# Design review: a minibinder for a HipA N-terminal subdomain 1 protein

The target was a HipA N-terminal subdomain 1 domain-containing protein from Campylobacterota.

Target sequence: MQRAKVFRNSIFTGLLTKLDENSYSFVYNKEYLSKDNSKAISLTFPLQEEEFTSKNLFPFFYNLLAEGKLKDIQCKELRIDKNDDFSRLLLTTKENTIGSITIEKDEI

Starting binder sequence: SEEEERRRLEAALRRLRREAERAARRLYRRFRRREPAGLSELERIRAFLRELKRYMRRWLRRRFPGDEDVVDLALDEMKGPALRIIARAMGLN

Predicted starting complex, target first:
Amino acid sequence: MQRAKVFRNSIFTGLLTKLDENSYSFVYNKEYLSKDNSKAISLTFPLQEEEFTSKNLFPFFYNLLAEGKLKDIQCKELRIDKNDDFSRLLLTTKENTIGSITIEKDEI
Amino acid sequence: SEEEERRRLEAALRRLRREAERAARRLYRRFRRREPAGLSELERIRAFLRELKRYMRRWLRRRFPGDEDVVDLALDEMKGPALRIIARAMGLN
Repeated sequence: MQRAKVFRNSIFTGLLTKLDENSYSFVYNKEYLSKDNSKAISLTFPLQEEEFTSKNLFPFFYNLLAEGKLKDIQCKELRIDKNDDFSRLLLTTKENTIGSITIEKDEI
Repeated sequence: SEEEERRRLEAALRRLRREAERAARRLYRRFRRREPAGLSELERIRAFLRELKRYMRRWLRRRFPGDEDVVDLALDEMKGPALRIIARAMGLN
């Protein structure tokens, strides 16, 4: 099991969890949901208390990953297993972020 | 309404993807003329991504003036497309 803290503009929003190879969840933090001006992290993650579940890494997060030769360059230079999408997500999303979403490993 | 705002944002994202892709080769040529000496391949990718980010942020601000939350949301949705756009412009795909 691997877990990540998801931040929006450095504000903690919720937890992304890889339970196993075919089980992922995202859940908003209750305190975040209680704020008057909270914004959803993406168009596919509306603000709600219920967790989101998927058999695959959610498309929003998967689309944060490089593909093709760019993926090869990143994985080689950063010494990342290119077959482990969740670890890649944790290790590469801080690099040159273009929006408000950042992801940090959550030590269980 | 929230539904109308969402639809407007989705349309803007589709248009931005096309316009950023068309602009990317020109942006890359300009970037190459100005890039610091000695960049590694990964460092060049990072630097060009920042250039594309500036282009897209400016484009979005013109269409959503004063609405930085929507601009941020749009940029987050563009991370994957942006990586594909820079790879194509740099000849890495």

All structures and binding outcomes here were predicted by a model, and experiments might show something different.

## Candidate 1: R46E

R46E, in the binder's second helix, made the design more likely to bind, by the model. Arg46 had rested against the target's Glu95 in a salt bridge. Glu46 gave that up and hydrogen-bonded to the neighbouring Asn96. Elsewhere, binder Lys53 gained a hydrogen bond to the backbone of target Ile98, and binder Glu77 lost contact with target Phe60. The new bonds may have seated the helix better along this target loop than the salt bridge had. This candidate became the incumbent.

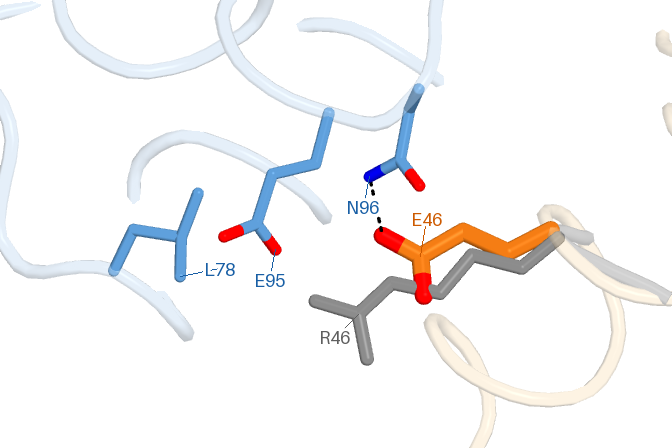
R46E near target Leu78, Glu95 and Asn96, with the old side chain in gray, the new one in orange and the target's residues in blue. Each close-up shows one of several predicted models, with close polar atoms joined by dashes; the text counts only contacts that most of the models share.

## Candidate 2: G80D

With G80D, in the third helix, the model judged binding far less likely than for the incumbent. Gly80 had shared a backbone-to-backbone hydrogen bond with target Asn63. Asp80 lay against Asn63 without that bond and brought a negative charge close to target Glu67. Binder Glu77 also lost its hydrogen bond to the backbone of target Leu43. Added bulk and charge repulsion were both plausible causes, which this substitution could not separate. Gly80 stayed.

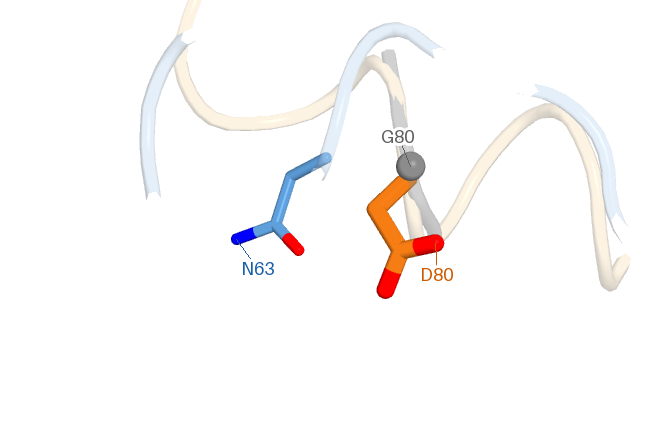
G80D beside the target's Asn63.

## Candidate 3: D76N

D76N, also in the third helix, lowered the predicted likelihood of binding. Asp76 had sat among target Phe60, Gly99, Ser100 and Ile101, hydrogen-bonding to the Ser100 side chain and the backbone of Ser100 and Ile101. Asn76 kept those bonds but no longer packed against Ser100. Nearby, binder Asp72 exchanged its bond to target Asn9 and its packing against Ser100 for a salt bridge with Arg8 and a hydrogen bond to Ser100.

The missing charge was a likely explanation, since a carboxylate generally accepts stronger hydrogen bonds from backbone NH groups than a neutral amide does. Asp76 was retained.

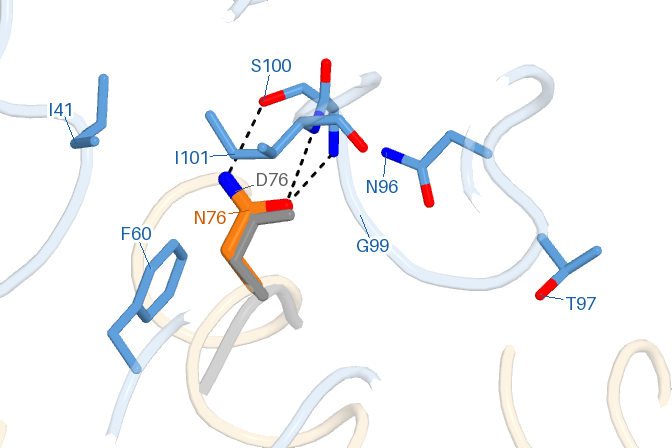
D76N among target residues including Phe60, Gly99, Ser100 and Ile101.

## Candidate 4: R57A

The second-helix substitution R57A left the design about as likely to bind as the incumbent, by the model. Arg57 had only grazed target Ile98, and Ala57 made no lasting contact with the target. The long, charged side chain therefore seemed to contribute little at this edge of the interface. The substitution was not carried forward.

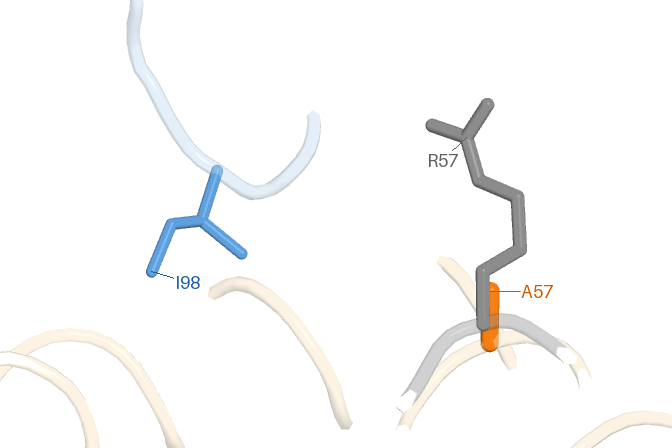
R57A and the target's Ile98.

## Candidate 5: L92E

L92E, in the loop at the binder's C terminus, gave a candidate that the model found less likely to bind. Leu92 had covered Leu70 and Ile73 on a target helix. Glu92 found no stable partner, and binder Leu83 lost its contact with Leu70 as well. Stripping water from a carboxylate is costly, which probably kept glutamate off this hydrophobic patch. The incumbent kept Leu92.

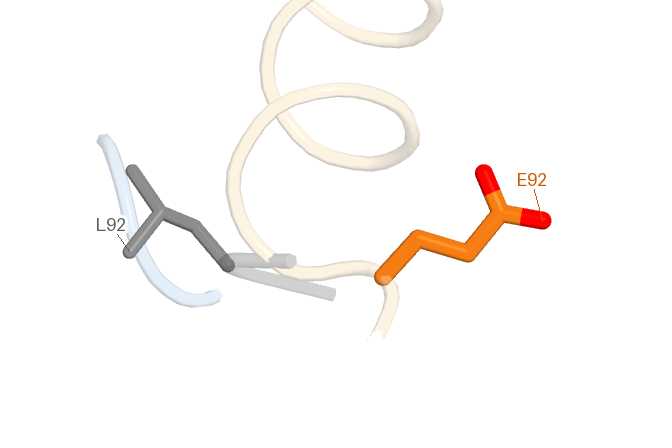
L92E with the old binder overlaid on the new pose, and no target residue near enough to be drawn.

## Candidate 6: K79H

After K79H, in the third helix, binding was more likely according to the model. Lys79 had lain against target Leu64 and Ile98 without hydrogen-bonding to them. His79 preserved that packing, extended it to Thr97 and hydrogen-bonded to the backbone of Leu64 and Ile98. Its compact ring, with polar nitrogens on either side, appeared well suited to bridging these target loops. Although binder Glu77 lost its bond to the backbone of target Leu43, K79H joined R46E in the incumbent.

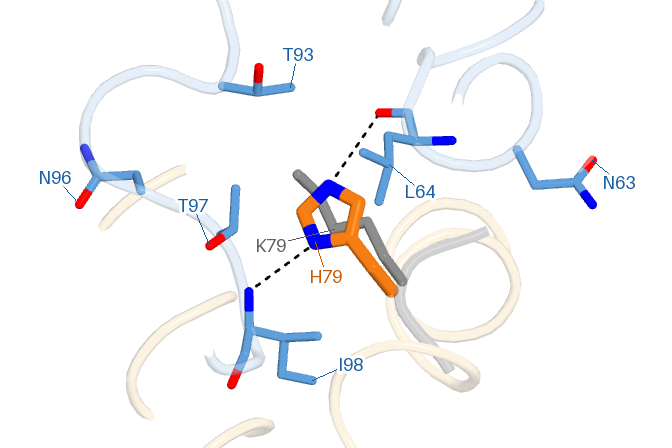
K79H with surrounding target residues, including Leu64, Thr97 and Ile98.

## Candidate 7: D76N

Made in the updated incumbent, D76N left the binder less likely to bind, by the model. Asn76 again preserved the hydrogen bonds to target Ser100 and Ile101 while losing the packing against Ser100. Binder Glu77 gained packing against target Leu43 and a hydrogen bond to its backbone, but these did not make up the difference. The result supported the inference that this target loop preferred a charged acceptor, and the substitution was dropped.

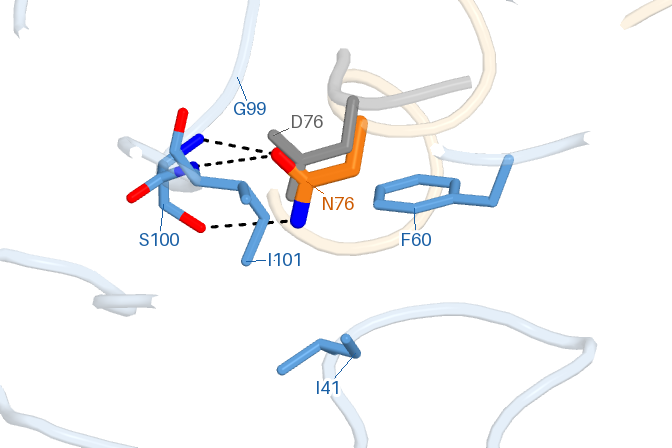
D76N alongside target Ile41, Phe60, Gly99, Ser100 and Ile101.

## Candidate 8: A82L

The model rated A82L, in the third helix, less likely to bind than the incumbent. Ala82 already touched target Ile98, and the larger leucine reached no additional partner. Binder Lys53 gained a hydrogen bond to the backbone of target Thr97, and binder Arg84 formed a salt bridge with target Glu67. These apparently helpful contacts did not explain the decline. Ala82 remained.

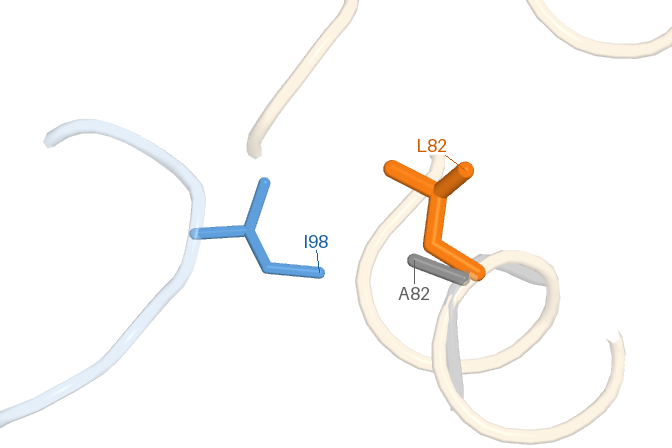
A82L next to the target's Ile98.

## Candidate 9: L49K

L49K, in the second helix, raised the modelled likelihood of binding. Leu49 had only brushed target Asn96. Lys49 lay along Asn96 and Ile98 and hydrogen-bonded to the Asn96 backbone. Its neighbours engaged too: binder Glu46 regained a hydrogen bond to Asn96 that had lapsed and also bonded to it through its own backbone, while binder Arg50 settled against the same residue.

Lysine probably suited this partly polar surface because it offered a hydrocarbon stem for packing and an amine able to reach a backbone carbonyl. The incumbent now carried R46E, L49K and K79H.

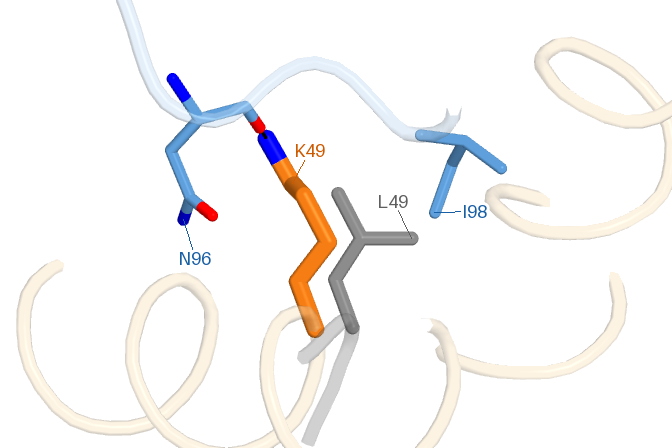
L49K beside target Asn96 and Ile98.

## Candidate 10: L42F

L42F, near the start of the second helix, made no clear difference to the predicted likelihood of binding. Leu42 had contacted target Gln74, Glu77 and Leu78, and its backbone had hydrogen-bonded to that glutamate. Phe42 added target Ile73 to the packing but lost the bond. Binder Ser40 also lost its hydrogen bond to target Glu77, while binder Glu41 no longer sat near that like charge and binder Lys53 bonded to the backbone of target Gly99. Gains and losses may have cancelled, and Leu42 was kept.

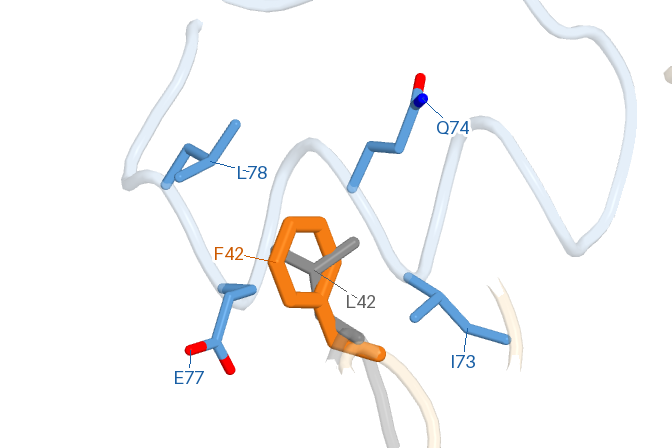
L42F with target Ile73, Gln74, Glu77 and Leu78.

## Candidate 11: E41D

E41D shortened the adjacent second-helix side chain and left binding about equally likely in the model. Like glutamate, Asp41 touched target Ile73 and held a negative charge near target Glu77. Its backbone gained a hydrogen bond to that glutamate, but the presumed repulsion remained, so the local chemistry changed little. The incumbent stood.

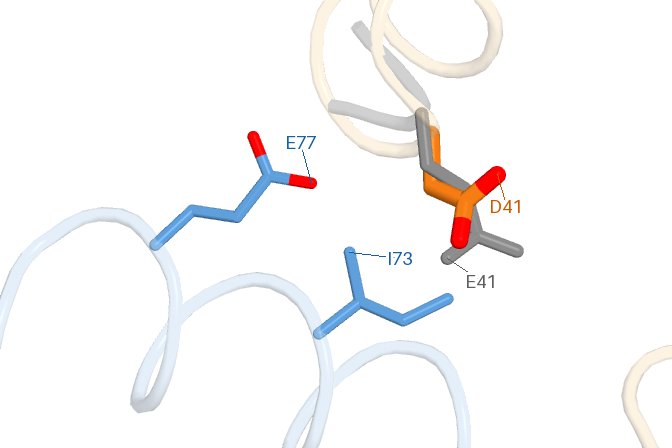
E41D near the target's Ile73 and Glu77.

## Candidate 12: D69N

With D69N, in the third helix, the design was neither clearly more nor less likely to bind, by the model. Asp69 had formed salt bridges with target Arg8 and Lys39. Asn69 hydrogen-bonded to Arg8 and still rested against Lys39, while binder Leu73 lost contact with target Leu43. A neutral polar group seemed sufficient here, perhaps because water weakened the original salt bridges. The substitution was not adopted.

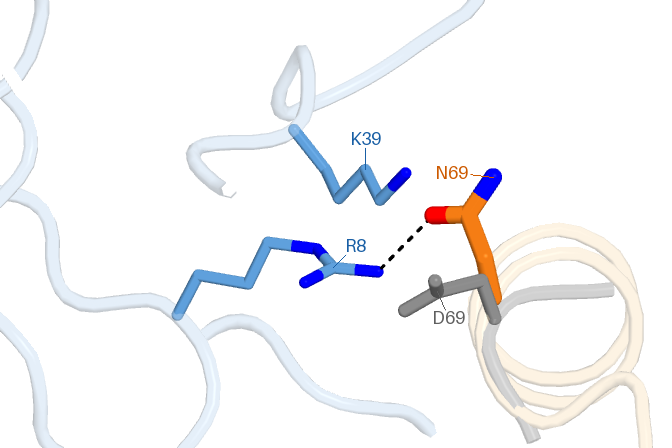
D69N with the target's Arg8 and Lys39.

## Candidate 13: I45V

The predicted chance of binding held roughly level with I45V, in the second helix. Ile45 had spanned target Leu70 and Ile73, whereas the shorter valine reached only Leu70. Binder Leu42 picked up contact with Ile73, which may have compensated by keeping the hydrophobic patch covered. Ile45 stayed in the incumbent.

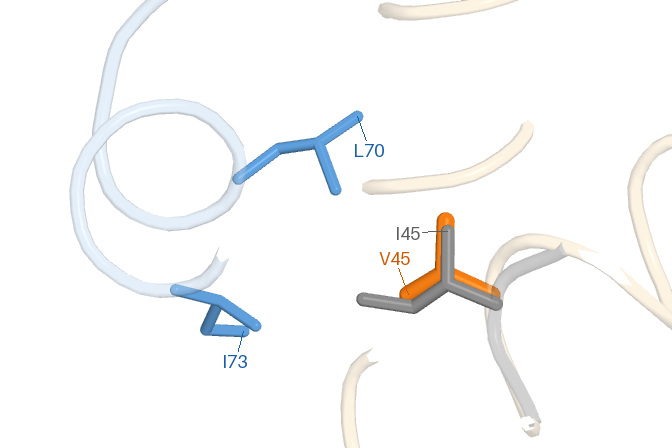
I45V alongside target Leu70 and Ile73.

## Candidate 14: D76N

Introduced into the incumbent containing Lys49, D76N made binding less likely in the model. Asn76 kept the hydrogen bonds to target Ser100 but lost the bond to the Ile101 backbone, and its packing shifted from Ser100 to Phe60 while retaining Gly99. Binder Lys53 gained bonds to the backbone of target Ile98 and Gly99 without offsetting the decline. Asparagine had now fallen short in three backgrounds, even with the Ile101 bond intact, which pointed again to charge. Asp76 remained.

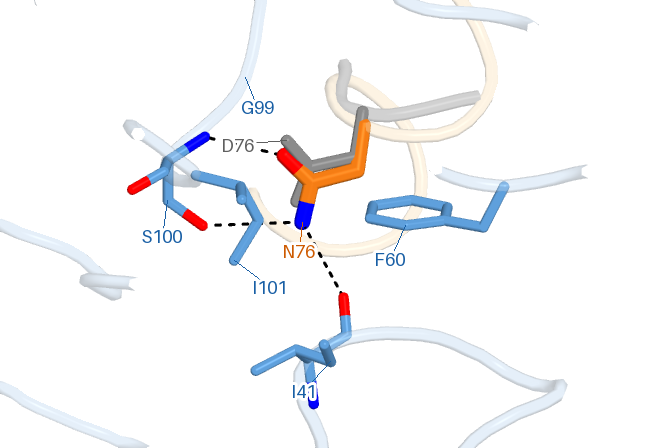
D76N amid the target's Ile41, Phe60, Gly99, Ser100 and Ile101.

## Candidate 15: H79L

H79L, in the third helix, produced a candidate far less likely to bind, by the model. Leu79 still touched target Leu64 and Ile98, but its side chain could not hydrogen-bond to their backbone, and the Thr97 contact disappeared. The salt bridges from binder Asp69 to target Lys39 and from binder Asp72 to target Arg8 were also lost. Both lysine and leucine had offered packing here, so histidine's advantage probably lay in its well-placed hydrogen bonds. His79 was retained.

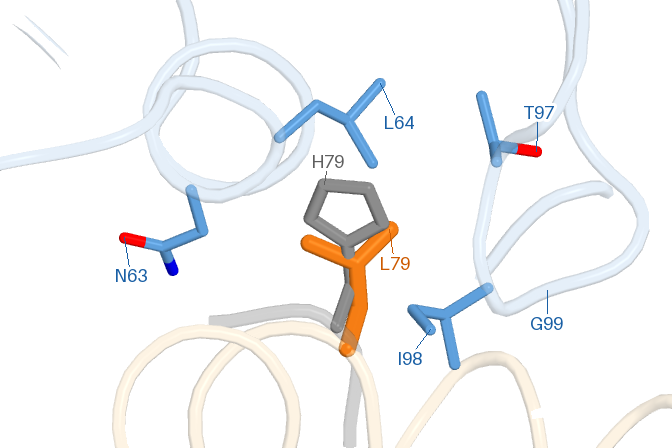
H79L among target Asn63, Leu64, Thr97, Ile98 and Gly99.

## Candidate 16: L42H

The model found L42H, in the second helix, about as likely to bind as the incumbent. His42 rested against target Glu77 and Leu78 but gave up the Gln74 contact and the backbone hydrogen bond to that glutamate. Binder Glu43 replaced Glu41 as the like charge near target Glu77, and binder Leu83 lost contact with target Leu70. Together with L42F, this suggested a tolerant position where several sizeable side chains could serve. The incumbent was unchanged.

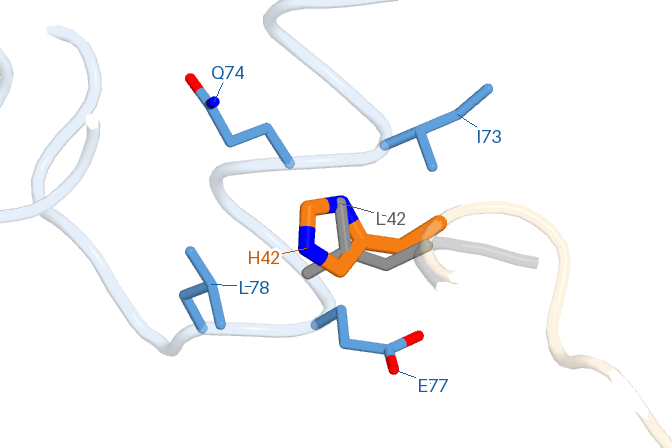
L42H beside target Ile73, Gln74, Glu77 and Leu78.

## Candidate 17: D76Y

D76Y placed an aromatic ring in the third helix and reduced the predicted likelihood of binding. Tyr76 lay against target Phe60 and Leu64 and hydrogen-bonded to the Phe60 backbone, abandoning aspartate's contacts with Gly99, Ser100 and Ile101. Binder His79 lost its bond to the backbone of target Ile98, and binder Leu73 left target Leu43, although binder Lys53 gained bonds to the target backbone at Ile98 and Gly99. The new contacts apparently could not replace the carboxylate's network, and Asp76 was kept.

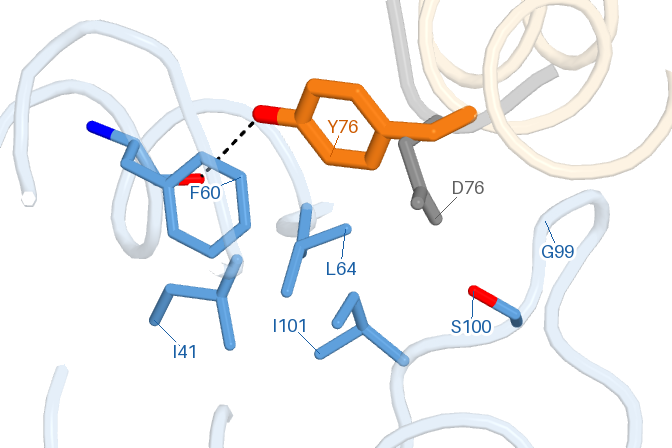
D76Y with target residues including Phe60, Leu64, Ser100 and Ile101.

## The final design

The best design combined R46E, L49K and K79H. By the model, it was far more likely to bind than the starting binder, and its interface was predicted with confidence.

Final binder sequence: SEEEERRRLEAALRRLRREAERAARRLYRRFRRREPAGLSELERIEAFKRELKRYMRRWLRRRFPGDEDVVDLALDEMHGPALRIIARAMGLN

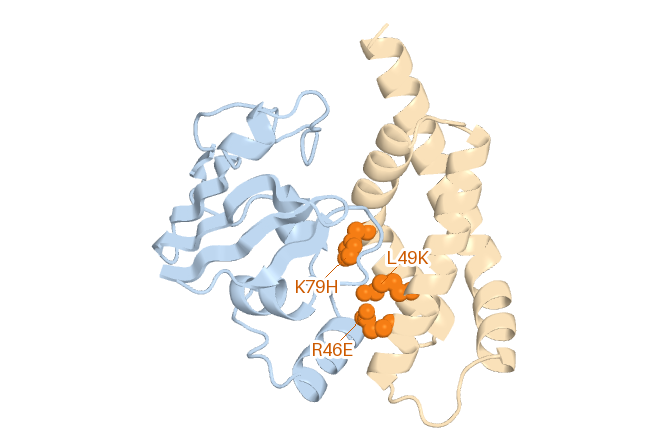
The whole final complex, with the target in pale blue, the binder in pale orange and the side chains changed by R46E, L49K and K79H as orange spheres.

## What the predictions favored

Above all, the predictions favored polar side chains that could hydrogen-bond to the target's loop backbone. Binder His79 bridged target Leu64 and Ile98, Asp76 engaged target Ser100 and Ile101, and Lys49 and Glu46 converged on target Asn96. Hydrophobic cover for target Leu70 and Ile73 came from binder Ile45, Leu83 and Leu92, with valine tolerated at position 45. Binder positions 41, 42, 57 and 69 also accepted the substitutions tried with little predicted effect.

The predictions argued most strongly against leucine in place of His79 and aspartate in place of Gly80. They also disfavored asparagine or tyrosine at binder position 76, leucine at 82 and glutamate at 92. The preferred binder kept histidine at 79, a short carboxylate at 76, glutamate at 46, lysine at 49, small residues at 80 and 82, and a nonpolar side chain at 92.